A single alanine, lying on a strand of the target, marks the place where the binder's first and second helices meet the site. The target is a thermostable hemolysin from Comamonadaceae, and the binder is an 81-residue minibinder. All structures and binding outcomes here are computed, and none is measured.

Target sequence: MNNAQRKIFQAPMQTISALHVDVHSPRRQEAEDFIKRIFADRYNAKVTSFTPNLMVLEQRGAIVAAAGWRSAKDSALFLERYLDTPIEQAMAHLAPSPISRDRIVEVGHLAAQRPGSSIFLFRAMASYLHAEGFEWVASTATQELVGIFSKLGLPPLALAAANPERLNGLASNWGSYYDTQPIVAAGRIKAALQRMNAQA

Starting binder sequence: SEFDPNDPDEMEAYLNKKLEKFKKMIREYGTMDGDEPMSDDEIEELIEKMERWVEASTLFFKVKAGDEAAKKKLAAALEKL

Predicted structure:
């Protein structure tokens, strides 16, 4: 009797789904407002522009995490402001052959509200971006974010300090964000997926 | 500040300073982003990964600055990540 079977219940609030939210999505404004709120609360930052693509995690109809992404294919990346060369040149020594911009994606605007949601978001983003044909992710990352990537088996290489003086006056919109001393980091998506799947 | 991110020695010092702050934080709090607390073994394992990350990143900056001897070391460090 008292050795009765334990039932494993997954509470409905542990069910998380990922949604791609582009500029035309009916939920686009909701996703932007979520990011604005998290960055205002955490950094006293005023985020006024966004990448064309967002990825959101939803639980029970509410957004619990979000991040943005953009391809290096047709435009400069925001993080290239911190670099002395284009991103594919800054990364050249990470691979034996030249790295094409159409295989590079910038991820930014990471906002997370609930415990563990950053990790679920990154799993969903890695899978989605790999299916889209991206091979390399680059990001401006705080030390905490680099730690999360490392825990997931995504050992991103530091490419540069993210020096706010490179922003030509835009740094004031970011409040205390640069007190975290962020870096530009890059990593290979497939390696991350392989490591995350092995941890399952 | 006169920090030069293209100077490999200055970047190494910068990354080591960040690593020491990370080690202090994770040993004290035992968690990141509000996740489940890690065991002592998991914490030390993560710190070792971060130490390898600093090593590889430092070697990357040396290669970028023209240190040809660092290329072979970088390749080996990348395999350890």

That alanine, target A158, is surrounded by binder L15, W53, S57 and F61. Nearby, the target helix running from Q143 to K151 supports binder F22, M32, L46 and M50, while binder F60 reaches another helix at target H93 and L94. Each step makes substitutions in the template, meaning the best binder so far, and is judged against it.

Step 1 is S57I, which is predicted to weaken affinity. Binder S57 rests against target A158 and hydrogen bonds to its backbone. Isoleucine cannot make that bond and probably needs more room than the strand leaves, although the variant has no reliable pose in which to check this.

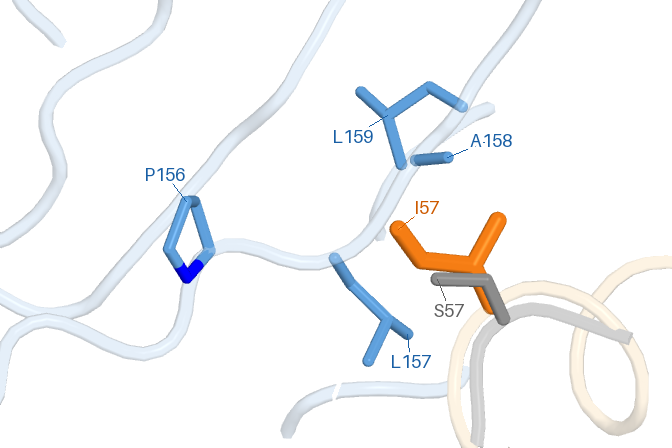
S57I, laid onto the earlier design's pose beside target P156 to L159, with the old side chain gray, the new one orange and the target residues blue. In every panel, a dashed line is a polar contact in that particular model; a bond that most other predictions lack is treated as absent in the text.

Step 2 tries D33S, and computationally this binder compares unfavorably with the template. From a binder loop, D33 hydrogen bonds to target S118 and touches I148. The variant cannot be placed with confidence, but a shorter, uncharged serine may be a poor substitute for the carboxylate in that bond.

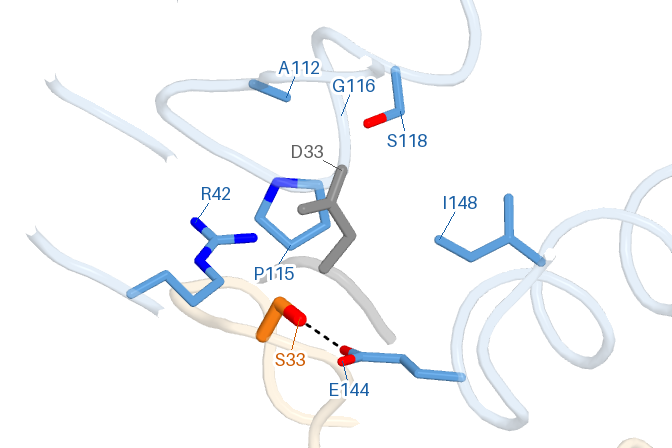
D33S, with target residues including G116, S118, E144 and I148.

Step 3 combines Y14F/M50E/V63E, giving a variant expected to associate less readily. In the template, Y14 hydrogen bonds to the backbone of target Q181, M50 lies against target V146, and V63 against target H93. Losing the hydroxyl or putting charge into either packing contact could be costly. With no dependable pose, the causes cannot be separated.

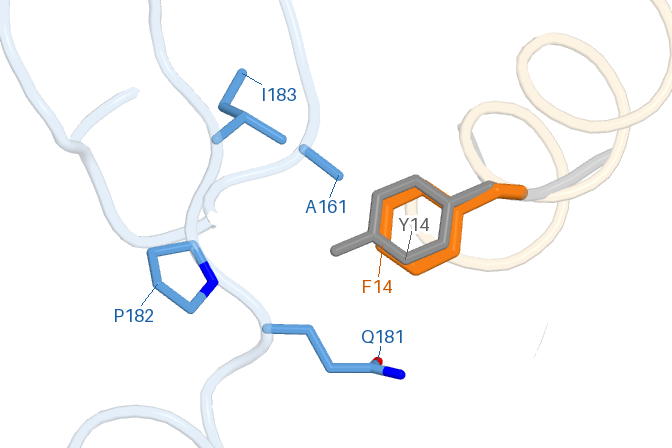
Y14F, laid onto the earlier design's pose near target A161, Q181, P182 and I183.

In step 4, the M32L/L46N/S57Q variant shows reduced predicted binding, and its placement is again uncertain. Binder M32 and L46 both lean on the target helix around K151. Asparagine makes one of these nonpolar contacts polar, and glutamine may crowd target A158 where serine fits, but no single substitution can be blamed. The starting binder remains the template.

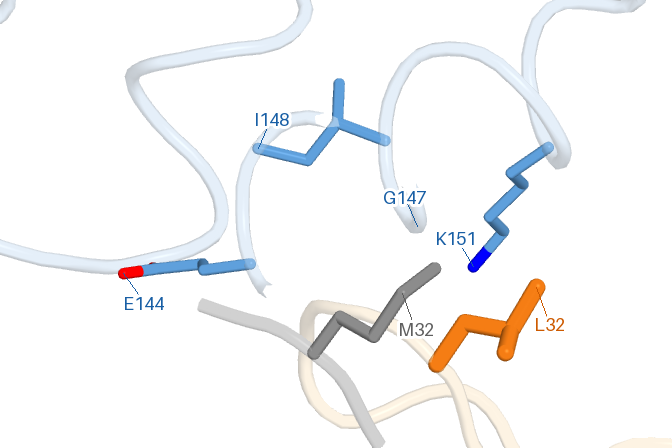
M32L beside target E144, G147, I148 and K151.

Step 5 is K18F, which greatly improves predicted affinity. On the binder's first helix, K18 touches target Q143 and I183 and hydrogen bonds to the backbones of T180 and Q181. Phenylalanine gives up those bonds and settles among target T142, Q143, V146, Q181, P182 and I183, suggesting that this recess suits a nonpolar group better than a charge. Binder K17 also gains contact with target Q181, and binder K21 with Q143 and the backbone of D179. K18F is carried forward.

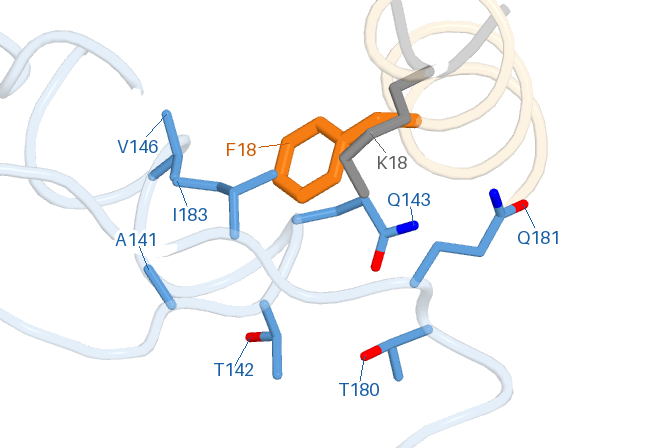
K18F among target residues including T142, Q143, V146, Q181 and I183.

Step 6 introduces F3R, and the binder is computed to bind comparably to the template. Near the binder's N terminus, F3 rests on target A161, whereas arginine finds no lasting partner. A few packing contacts elsewhere fade, and binder D4 approaches the like-charged target D84, with little net effect. The template keeps F3.

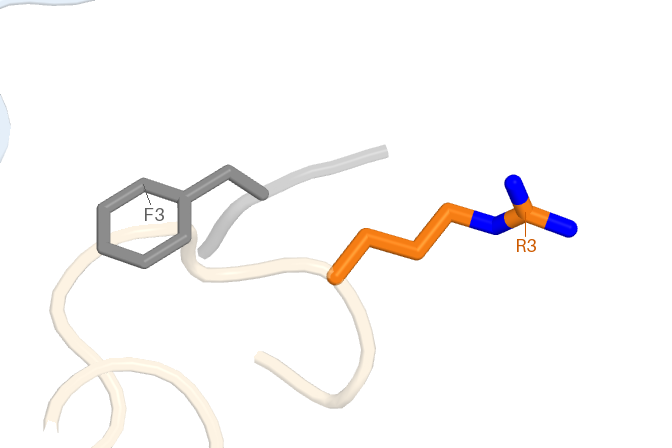
F3R, with the old binder laid onto the new pose and no target residue close enough to draw.

With P5D/F22I/L46I in step 7, the modelled binder associates less readily. Binder D5 gains a hydrogen bond to the backbone of target A161, but I22 loses target G147 and I46 loses target S150. Binder K21 also loses its bond to target D179. Thinner packing along the target helix may outweigh the new bond, though the substitutions are not tested separately.

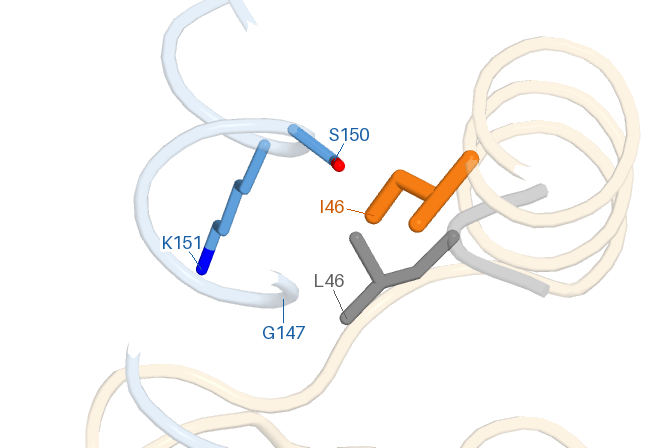
L46I next to target G147, S150 and K151.

In step 8, the M11L/W53F/K73Q variant shows essentially unchanged predicted binding and is set aside. Binder F53 loses the tryptophan's hydrogen bond to the backbone of target P156 but still covers V146, A158 and I183, so aromatic packing may matter more here than that bond. Binder L11 gives up target A160, and position 73 has no stable contact before or after.

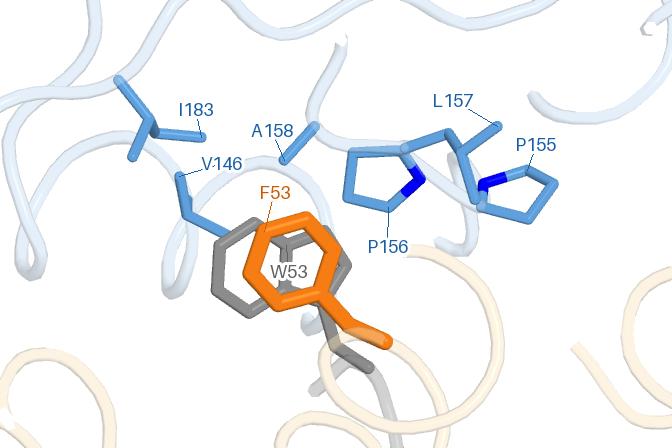
W53F with target V146, P155 to A158, and I183.

Step 9 is F3V, which improves predicted affinity and joins the template. Valine loses the contact with target A161 and makes no steady replacement. The gains lie elsewhere: binder E2 meets target N163 and forms a salt bridge with R166, and binder K64 bonds to the backbone of target A90. The terminal loop may settle differently, but arginine also removes the ring without benefit, and the contacts do not explain valine's advantage.

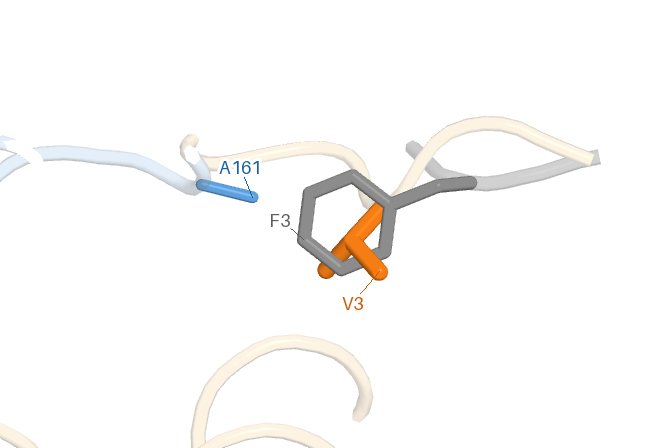
F3V near target A161.

Step 10 applies Y14S/F18L/L81M, and computed binding compares unfavorably with the template. Binder S14 no longer reaches target A161 and I183, and L18 keeps Q143 while losing T142, V146 and I183. At the binder's C terminus, M81 adds packing against target L154, P155 and L157. That gain plausibly fails to repay shrinking both aromatic residues of the first helix that touch I183.

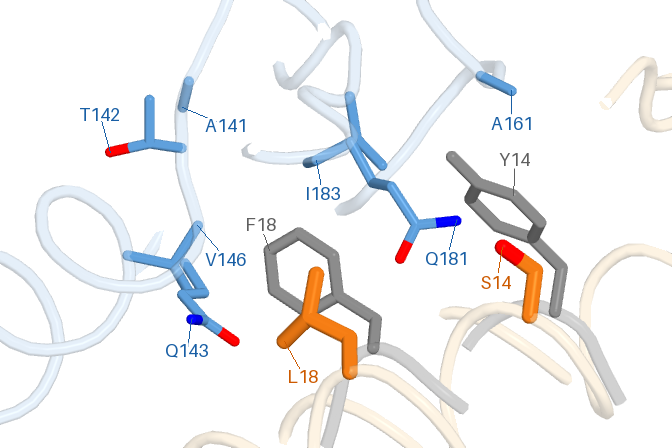
F18L and Y14S, with target residues including Q143, V146, A161 and I183.

Step 11 tests L46M, a variant expected to associate about as readily as the template. Methionine keeps target K151 and trades S150 for G147. A flexible nonpolar chain seems to serve this surface as well as leucine does, and L46 stays.

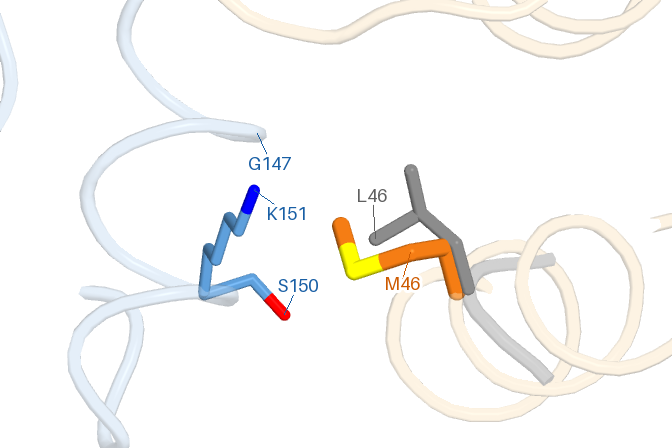
L46M beside target G147, S150 and K151.

In step 12, the F18V/K21E/F61V variant shows about the same predicted binding and is not adopted. Binder V18 retains only target Q143, E21 loses the hydrogen bond to target Q181, and V61 lets go of target A158 and L159. Binder V3 and M38 pick up target A161 and K151, respectively. The contacts do not explain why so much loss is tolerated, and the result warns against treating a ring at position 18 as essential.

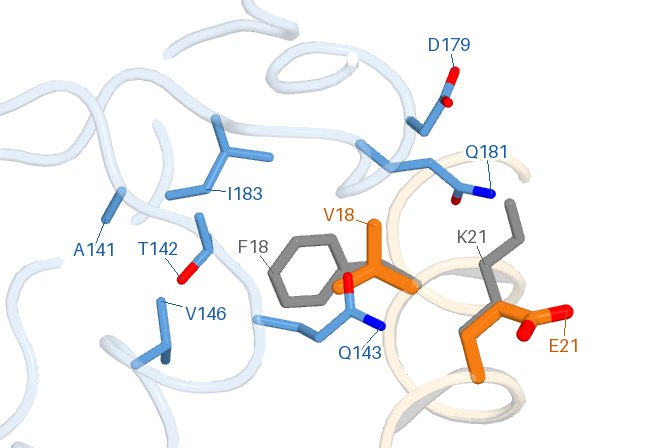
F18V and K21E, with target residues including Q143, V146, D179 and Q181.

Step 13 is D33E/D35A/K49R, which weakens predicted affinity. In this template, D33 hydrogen bonds to the target backbone from G116 to S118 and to the S118 side chain. The longer glutamate instead reaches target A112 and forms a salt bridge with R42, but sits near the like-charged E144. Binder A35 only grazes the target, while R49 bonds to the backbones of target S150 and K151. Given step 2, losing the aspartate's network is a likely cause, though it is not isolated here.

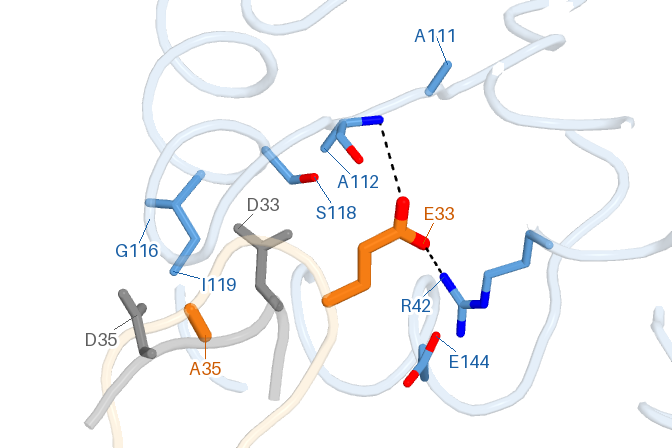
D33E and D35A, with target residues including R42, A112, G116, S118 and E144.

Step 14 brings Y29R/M32L/F60Y, and computationally this binder compares favorably with the template. Where Y29 has no stable contact, R29 forms a salt bridge with target E144. Binder L32 keeps methionine's partners, target G147, I148 and K151. Binder Y60 preserves the ring's packing and adds hydrogen bonding to the target backbone from A90 to H93. The new polar contacts are plausible contributors, but the credit belongs to the set, and all three substitutions are carried forward.

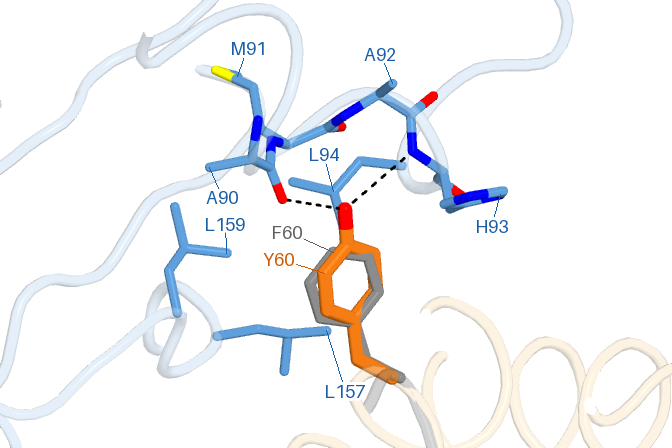
F60Y with target A90 to L94, L157 and L159.

Step 15 makes D35Q, and the variant is modelled to associate about as readily as the template. Binder D35 only brushes target P115 and G116, and glutamine rests more fully on G116. This loop contact appears to add little, so D35 stays.

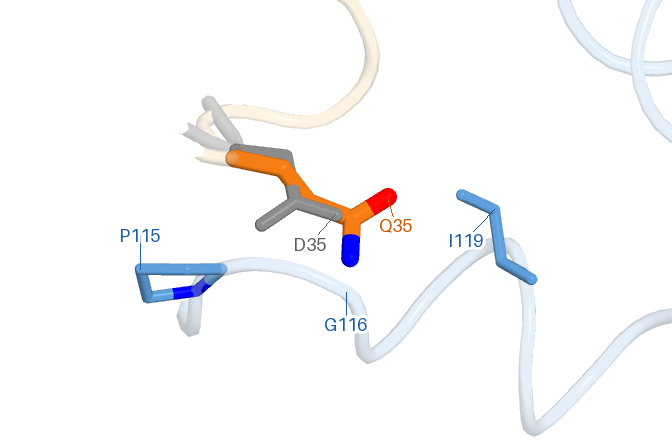
D35Q near target P115, G116 and I119.

The best design overall is the template from step 14, which carries F3V/K18F/Y29R/M32L/F60Y. It is predicted to bind far better than the start, and its interface is modelled with confidence.

Final binder sequence: SEVDPNDPDEMEAYLNKFLEKFKKMIRERGTLDGDEPMSDDEIEELIEKMERWVEASTLYFKVKAGDEAAKKKLAAALEKL

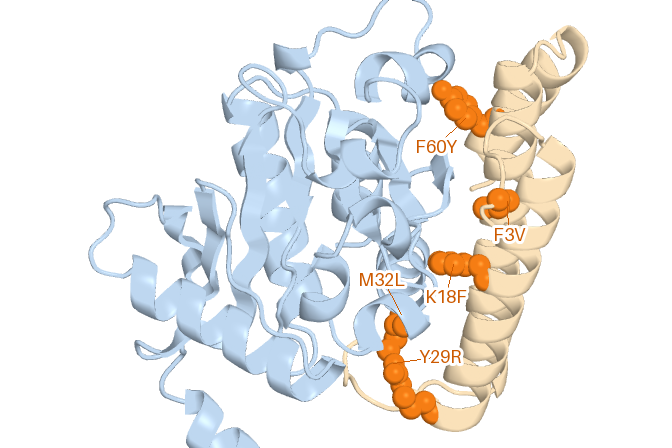
The whole final complex, with the target pale blue, the binder pale orange and the side chains that differ from the start shown as orange spheres.

Against this target, the predictions favor nonpolar packing supported by well-placed polar groups. The clearest preference is at binder position 18, facing target Q143, V146 and I183, where phenylalanine far outperforms lysine, although valine is tolerated in one combination. Single substitutions also support a small hydrogen-bonding serine at binder 57 against target A158, aspartate at binder 33 against target S118, and valine at binder 3, whose benefit appears indirect.

On the less certain evidence of combined substitutions, the predictions favor tyrosines at binder 14 and 60, an aromatic residue at 53, and arginine at 29 opposite target E144. Leucine or methionine suits binder 32 and 46 beside target K151. The changes to avoid are a bulkier residue at 57 and a shorter or longer one at 33. More tentatively, the predictions also disfavor glutamate at the packing positions 50 and 63, isoleucine at 22 and 46, and shrinking 14 and 18 together.